# Editing a nanobody against toxin ParE1/3/4

The target is toxin ParE1/3/4 from Sphingomonas.

Target sequence: MSVFCVEPTADQRLDEIYEFTADLWGEQQADLYIQRLFDRFAAIAARRVPWRALPPDFGVPLYFARAEHHVVYWRERADRAIGIVTILHERMHQLERLRAVWEP

Starting nanobody, numbered sequentially along the chain: QVQLQESGGGLVQAGGSLRLSCAASGTISRSRFMGWYRQAPGKERELVAGITRGGWTYYADSVKGRFTISRDNAKNTVYLQMNSLKPEDTAVYYCAVPTERISLSPGDYDYWGQGTQVTVSS

The predicted pose of the binder on its target:
């Protein structure tokens, strides 16, 4: 079964995203936005969305996929579930990619 | 400390309906997810449905369109409306809260109710 969990860093990010959205647009909009992120987590776990792998490094493989105005980073767990590792705003994701290109 | 109390199980004919309730006590108002699991004899527990405080819902494919989960945050109570019941829905139904704030993985759950039997006769 394709299921997910939310790891501690991503959970903290969800709190931050909720608070930011609620401050600007109200709690109802924040609830809807978080629901859309959760729909995306489920779709990622089902492998129903485009994803990319980060270049190999010193650990388990990491993957990412777009979710609304954010980029979701995730990994496979030993139990075949996916772990949502962290969530970055799309602007921060773009900056990370630009830095990687700029410093060869 | 968290106590979970299921109710609403029973015997019903195929095609019938039941409504399960899970009342939570204590300070689980910070729990972001509550789930319904079921376990048939000789099988592992499986996640049937789950709901976040904000209203996001999950359903196993085997129950989509037949079961509806809802939550009353003021009462810390989750309901599972089960329609069009089939004999293969026969199981003990448990409500549960994960140790992690949000998980759909059964290995992440520390808080379980005692279970309520649902039996669907043909």
């Amino acid at each position: 079964m394709s299921v997910f969990c939310v790891e501690p860093t991503a959970d903290q990010r969800l709190d931050e995203i909720y608070e930011f959205t609620a401050d600007l647009w109200g709690e109802q909009q924040a609830d809807l936005y978080i629901q859309r992120l959760f729909d995306r987590f489920a779709a990622i776990a089902a492998r129903r969305v485009p994803w990319r792998a980060l270049p190999p490094d010193f650990g388990v493989p990491l993957y990412f996929a777009r979710a609304e105005h954010h980029v979701v980073y995730w990994r496979e767990r030993a139990d075949r579930a996916i772990g949502i590792v962290t969530i970055l705003h799309e602007r921060m994701h773009q900056l990370e990619r630009l830095r990687a290109v700029w410093e060869p | 400390q968290v106590q979970l109390q299921e109710s609403g199980g029973g015997l019903v004919q195929a095609g019938g309906s039941l409504r399960l309730s899970c009342a939570a006590s204590g300070t689980i108002s910070r729990s972001r997810f509550m789930g319904w699991y079921r376990q048939a004899p000789g099988k592992e527990r499986e996640l049937v449905a789950g709901i976040t405080r904000g209203g996001w819902t999950y359903y196993a494919d085997s129950v989509k369109g037949r079961f509806t989960i809802s939550r009353d945050n003021a009462k810390n109570t989750v309901y599972l409306q089960m329609n069009s019941l089939k004999p293969e829905d026969t199981a003990v139904y448990y409500c549960a809260v994960p140790t992690e704030r949000i998980s759909l993985s059964p290995g992440d759950y520390d808080y379980w109710g005692q279970g309520t039997q649902v039996t669907v006769s043909s």

All structures and outcomes here are computed by a structural model and remain unverified by experiment.

## G54Q, W56I, Y58M

If G54Q, W56I and Y58M are made in CDR2, the binder is predicted to bind worse. Position 54 loses its backbone hydrogen bond to target Q35. I56 still packs against target Q35 and F38 and adds I34, but gives up the tryptophan's contact with F4 and hydrogen bond to D39. M58 reaches target F4 and F38, where Y58 had no stable partner. The new packing apparently fails to repay the losses, and the starting design remains the incumbent.

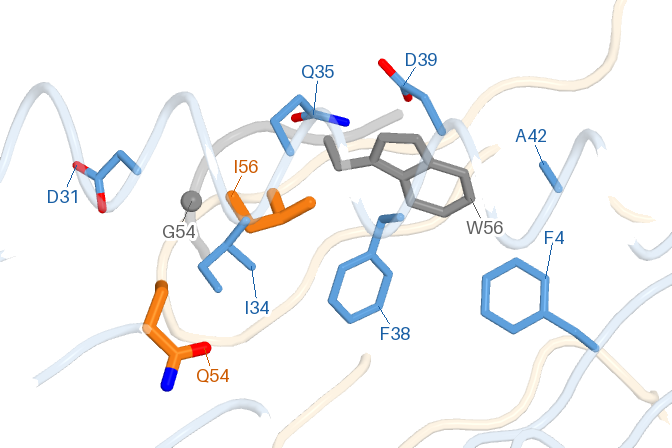
W56I and G54Q near target Q35, F38 and D39, with old side chains gray, new ones orange and target residues blue. In every panel, a dashed line is a polar contact in that particular model; the text follows the consensus of the predictions, so the two can differ.

## Y58T, S105D, D108A

When Y58T, S105D and D108A are introduced, the predicted complex is far weaker. The model cannot place this candidate reliably, so only the old contacts offer clues. In CDR3, S105 hydrogen-bonds to target D79 and D108 forms a salt bridge with target R77. Putting like charges together while deleting an attractive pair could be costly.

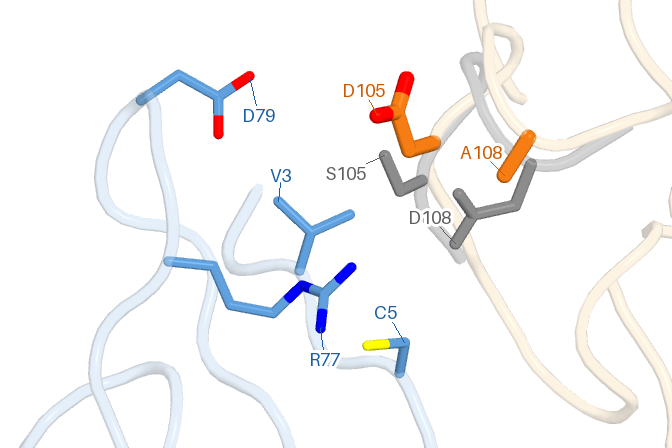
S105D and D108A beside target R77 and D79.

## W56T, Y58V, R101Y

Under W56T, Y58V and R101Y, predicted binding is far worse, with no dependable pose. Of the original residues, only W56 has steady contacts, covering target F4, Q35 and F38 and bonding to D39. Threonine may be too small and polar for that partly aromatic surface, though the edits are not separable.

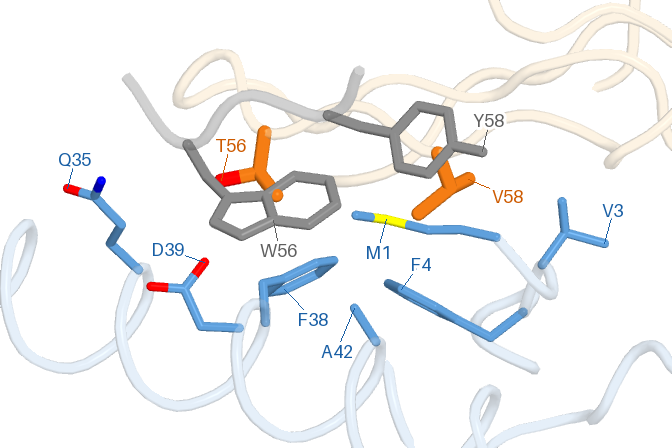
W56T and Y58V near target F4, Q35 and F38.

## R101N, I102F

If R101N and I102F are made in CDR3, the binder is expected to bind far worse. Its placement becomes uncertain. R101 has no lasting contact, but I102 pairs its backbone with target V6 and packs against V6 and F38. A rigid phenyl ring may not fit where the branched isoleucine does.

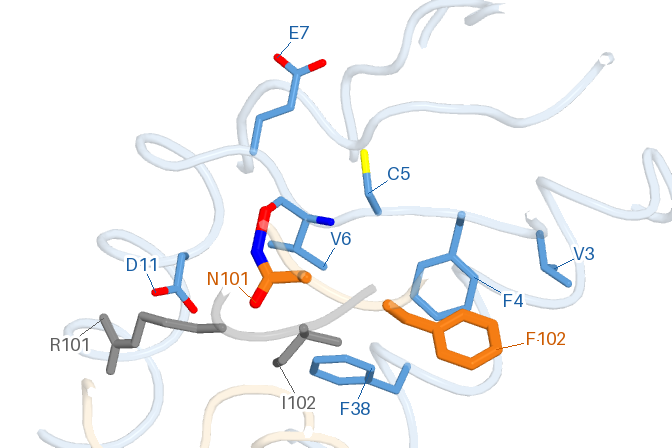
I102F and R101N near target V6 and F38.

## Y58D, S103V

When Y58D and S103V are introduced, the modelled complex is far weaker and has no settled arrangement. S103 lies against target C5, between two binder residues that pair with the target's backbone. Valine might crowd that spot, or the new charge at 58 might sit badly near hydrophobic surface.

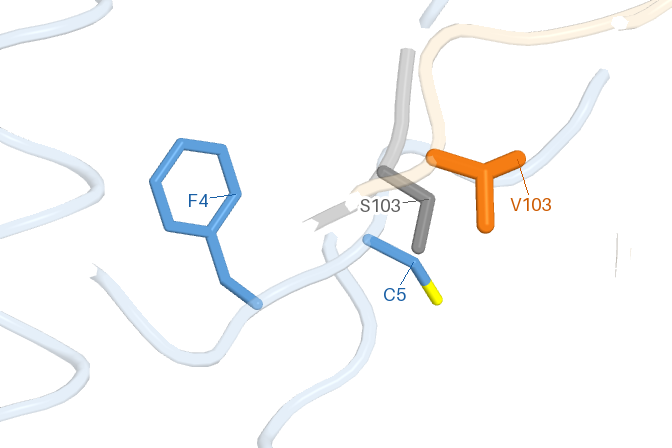
S103V beside target F4 and C5.

## R32H, G54I, L104V

Under R32H, G54I and L104V, computed binding is far worse, and the docking is unreliable. Each edit disturbs a contact position. R32 in CDR1 forms a salt bridge with target D15, which a mostly neutral histidine would struggle to keep. G54 bonds to target Q35. L104 pairs its backbone with target F4 and packs on V3 and F4, which the shorter valine may cover less well.

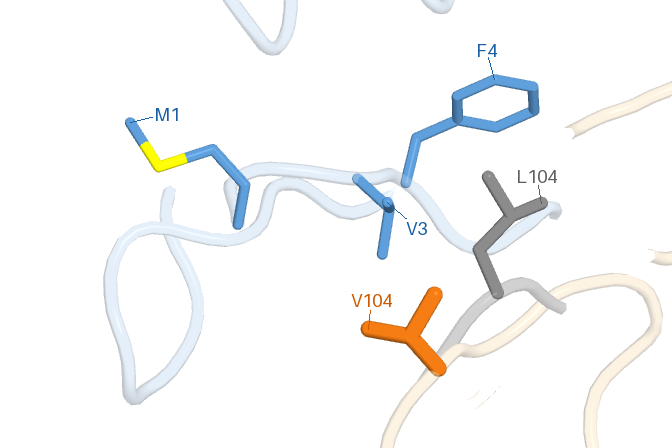
L104V beside target V3 and F4.

## R32L, Y58H, R101K

If R32L, Y58H and R101K are made, the binder is predicted to bind far worse. No trustworthy pose emerges. Y58 and R101 have no steady contacts to lose, so suspicion falls on R32L, since leucine cannot form the salt bridge with target D15.

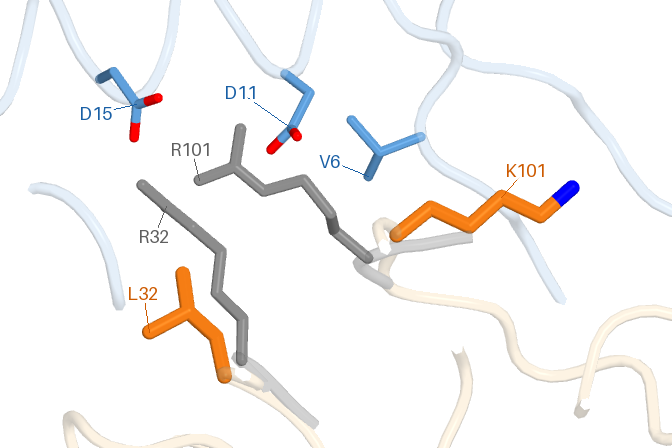
R101K and R32L, laid onto the incumbent's pose, near target D11 and D15.

## G55S, L104Y, D108I

When G55S, L104Y and D108I are introduced, the expected complex is far weaker, with its geometry unresolved. G55 only grazes target Q35. More plausible costs are a bulky tyrosine in the leucine's place against target V3 and F4, and an uncharged isoleucine facing target R77.

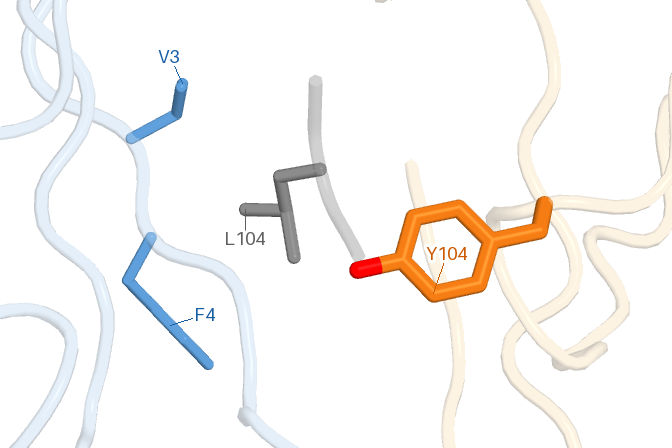
L104Y, laid onto the incumbent's pose, beside target V3 and F4.

## R101Y, S103Y, S105Y

Under R101Y, S103Y and S105Y, predicted binding is far worse. The model finds no convincing placement. The two serines sit against target C5 and D79, and large rings here may keep CDR3 from lying along the target's strand.

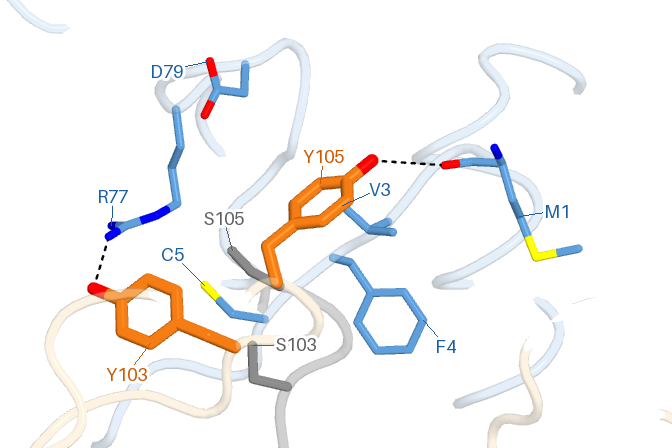
S105Y and S103Y near target C5, R77 and D79.

## G54Y, S103E, S105D

If G54Y, S103E and S105D are made, the binder is predicted to bind about equally well. The pose shifts. Y54 keeps the backbone bond to target Q35, hydrogen-bonds to D15 and packs against Y18, I34 and F38. Meanwhile E103 only brushes target F4 and C5, and D105 loses D79. The L104 backbone bond to target F4 and the D108 salt bridge with target R77 also disappear. Gains in CDR2 seem to offset losses in CDR3, and the starting design stays the incumbent.

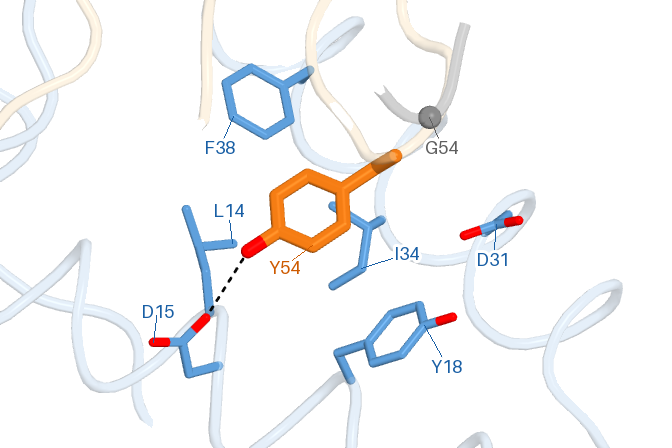
G54Y among target D15, Y18, I34 and F38.

## R32F, G54P

When R32F and G54P are introduced, the computed complex is far weaker and cannot be positioned with confidence. Phenylalanine has no charge to pair with target D15. Proline restricts the backbone and lacks an amide hydrogen, which could upset the CDR2 turn that bonds to target Q35.

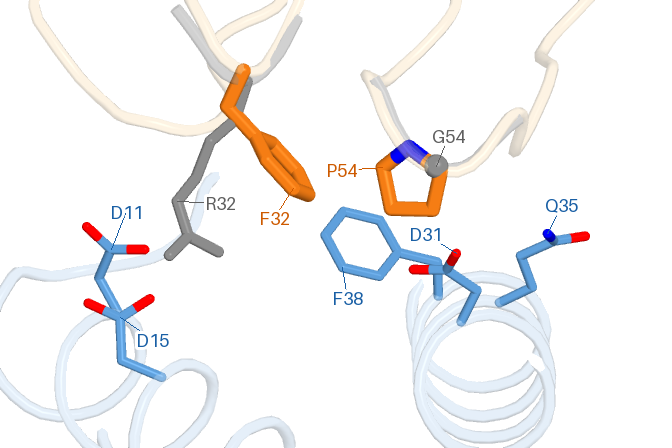
R32F and G54P, laid onto the incumbent's pose, near target D15 and Q35.

## I102L, L104I, D108H

Under I102L, L104I and D108H, modelled binding is far worse, and the pose is in doubt. Swapping leucine and isoleucine preserves size but moves the branch point, which may spoil the fit against target V3, F4, V6 and F38. Histidine also removes the negative charge facing target R77, so shape alone cannot be blamed.

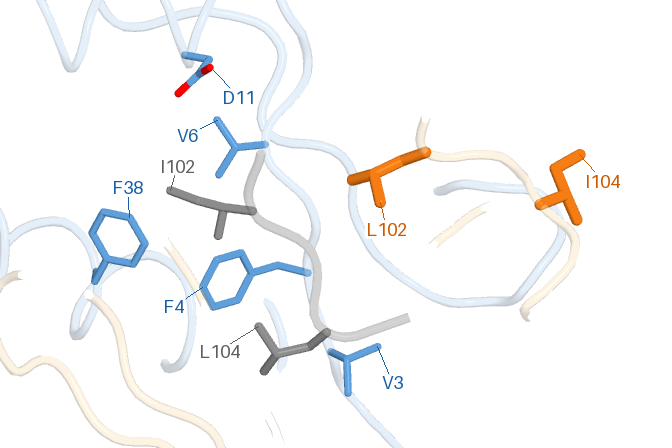
I102L and L104I, laid onto the incumbent's pose, near target F4, V6 and F38.

## R53K, S105V

If R53K and S105V are made, the binder is expected to bind better. Position 53 in CDR2 has no stable contact before or after. V105 trades the serine's hydrogen bond to target D79 for packing against V3, R77 and A81. A compact hydrophobic group probably suits this patch, making S105V the likelier contributor. Both edits carry forward in the new incumbent.

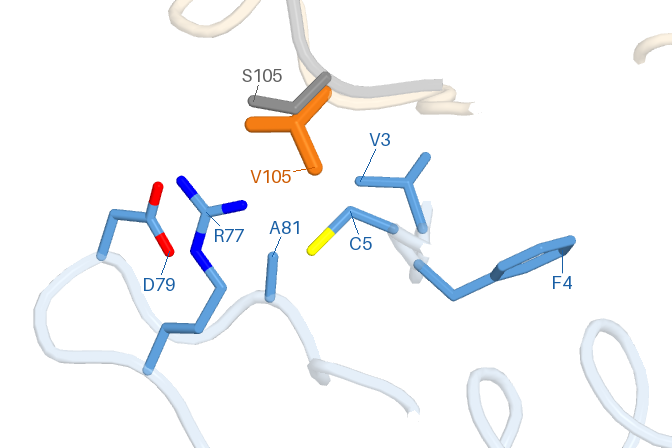
S105V among target V3, R77, D79 and A81.

## W56I, P98A, Y109L

When W56I, P98A and Y109L are introduced, the predicted complex is tighter. I56 again exchanges target F4 and D39 for I34, keeping Q35 and F38. Positions 98 and 109 in CDR3 have no steady contacts in either form.

Elsewhere, binder T57 gains a backbone hydrogen bond to target Q35, Y58 packs against target A42, and framework D61 forms a salt bridge with target R48. Binder R32 leaves target D15 and pairs with D11, while V105 loses its contact with target R77. This resettling may explain the gain, but W56I also appeared in a losing candidate and cannot take sole credit. All three edits join the incumbent.

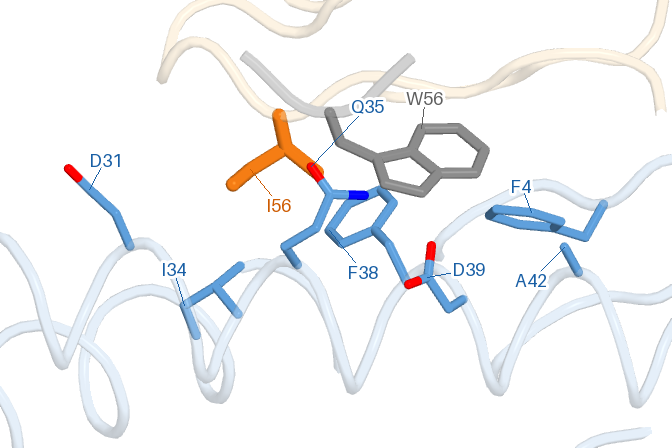
W56I beside target I34, Q35 and F38.

## T57N, V105W, D108Q

Under T57N, V105W and D108Q, predicted binding is far worse, with no reliable docking. T57 bonds to target Q35 through both backbone and side chain, a geometry asparagine may not reproduce. Tryptophan could overfill the valine's site at target V3, F4 and A81, and glutamine cannot form the salt bridge with R77.

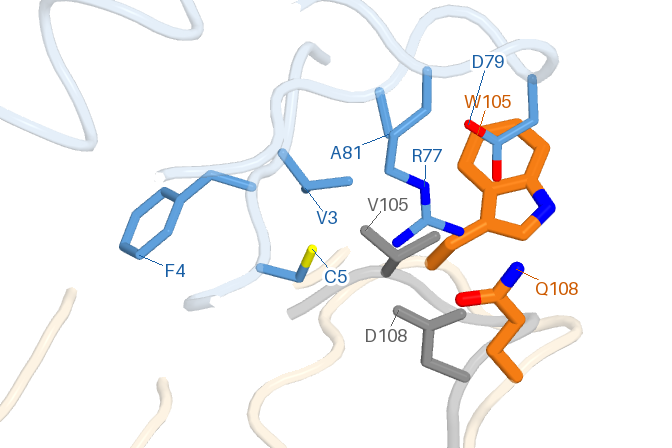
V105W and D108Q, laid onto the incumbent's pose, near target V3, R77 and A81.

## R32K, F33Y, Y58V

If R32K, F33Y and Y58V are made, the binder is predicted to bind better. K32 preserves the salt bridge with target D11, and position 33 in CDR1 remains without a steady contact. V58 packs against target F4 where the tyrosine touched A42. That hydrophobic contact may help, although Y58V is never isolated and earlier accompanied W56T and R101Y in a far worse candidate. All three edits are kept.

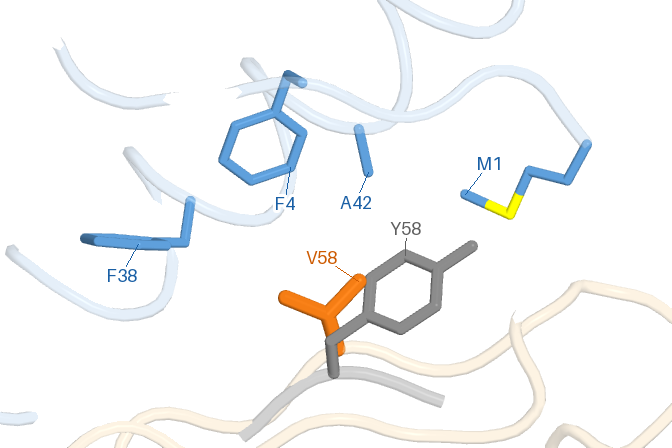
Y58V near target F4, F38 and A42.

## The best design

The last incumbent is the best overall, with a confidently modelled interface and far better predicted binding than the start. It carries R32K, F33Y, R53K, W56I, Y58V, P98A, S105V and Y109L.

Final sequence: QVQLQESGGGLVQAGGSLRLSCAASGTISRSKYMGWYRQAPGKERELVAGITKGGITVYADSVKGRFTISRDNAKNTVYLQMNSLKPEDTAVYYCAVATERISLVPGDLDYWGQGTQVTVSS

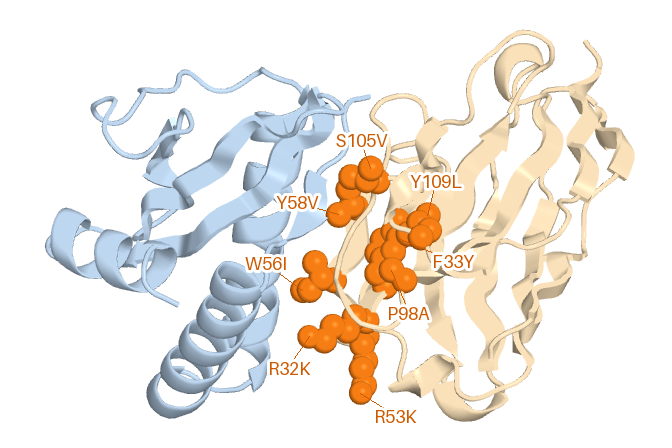
The whole final complex, with the target pale blue, the binder pale orange and side chains that differ from the start as orange spheres.

## What this target wants

The predictions favor a CDR3 that lies along the target's N-terminal strand. Binder I102 and L104 pair with the backbone of target V6 and F4, with a small S103 against C5. A compact hydrophobic residue at 105 suits target V3, F4 and A81, and framework L47 also packs on V3.

In CDR2, they favor modest side chains: T52 and I56 against target F38, I56 also against I34 and Q35, T57 bonding to Q35, and V58 against F4. Charges complete the interface, with a positive residue at binder 32 for target D11, and aspartates at 61 and 108 for target R48 and R77.

The predictions disfavor aromatic residues at 102 through 105, reshaping I102 or L104, and removing the charge at 32 or 108. Every candidate with such an edit is predicted to bind far worse, but each carries other edits too, so these cautions are inferences from combinations.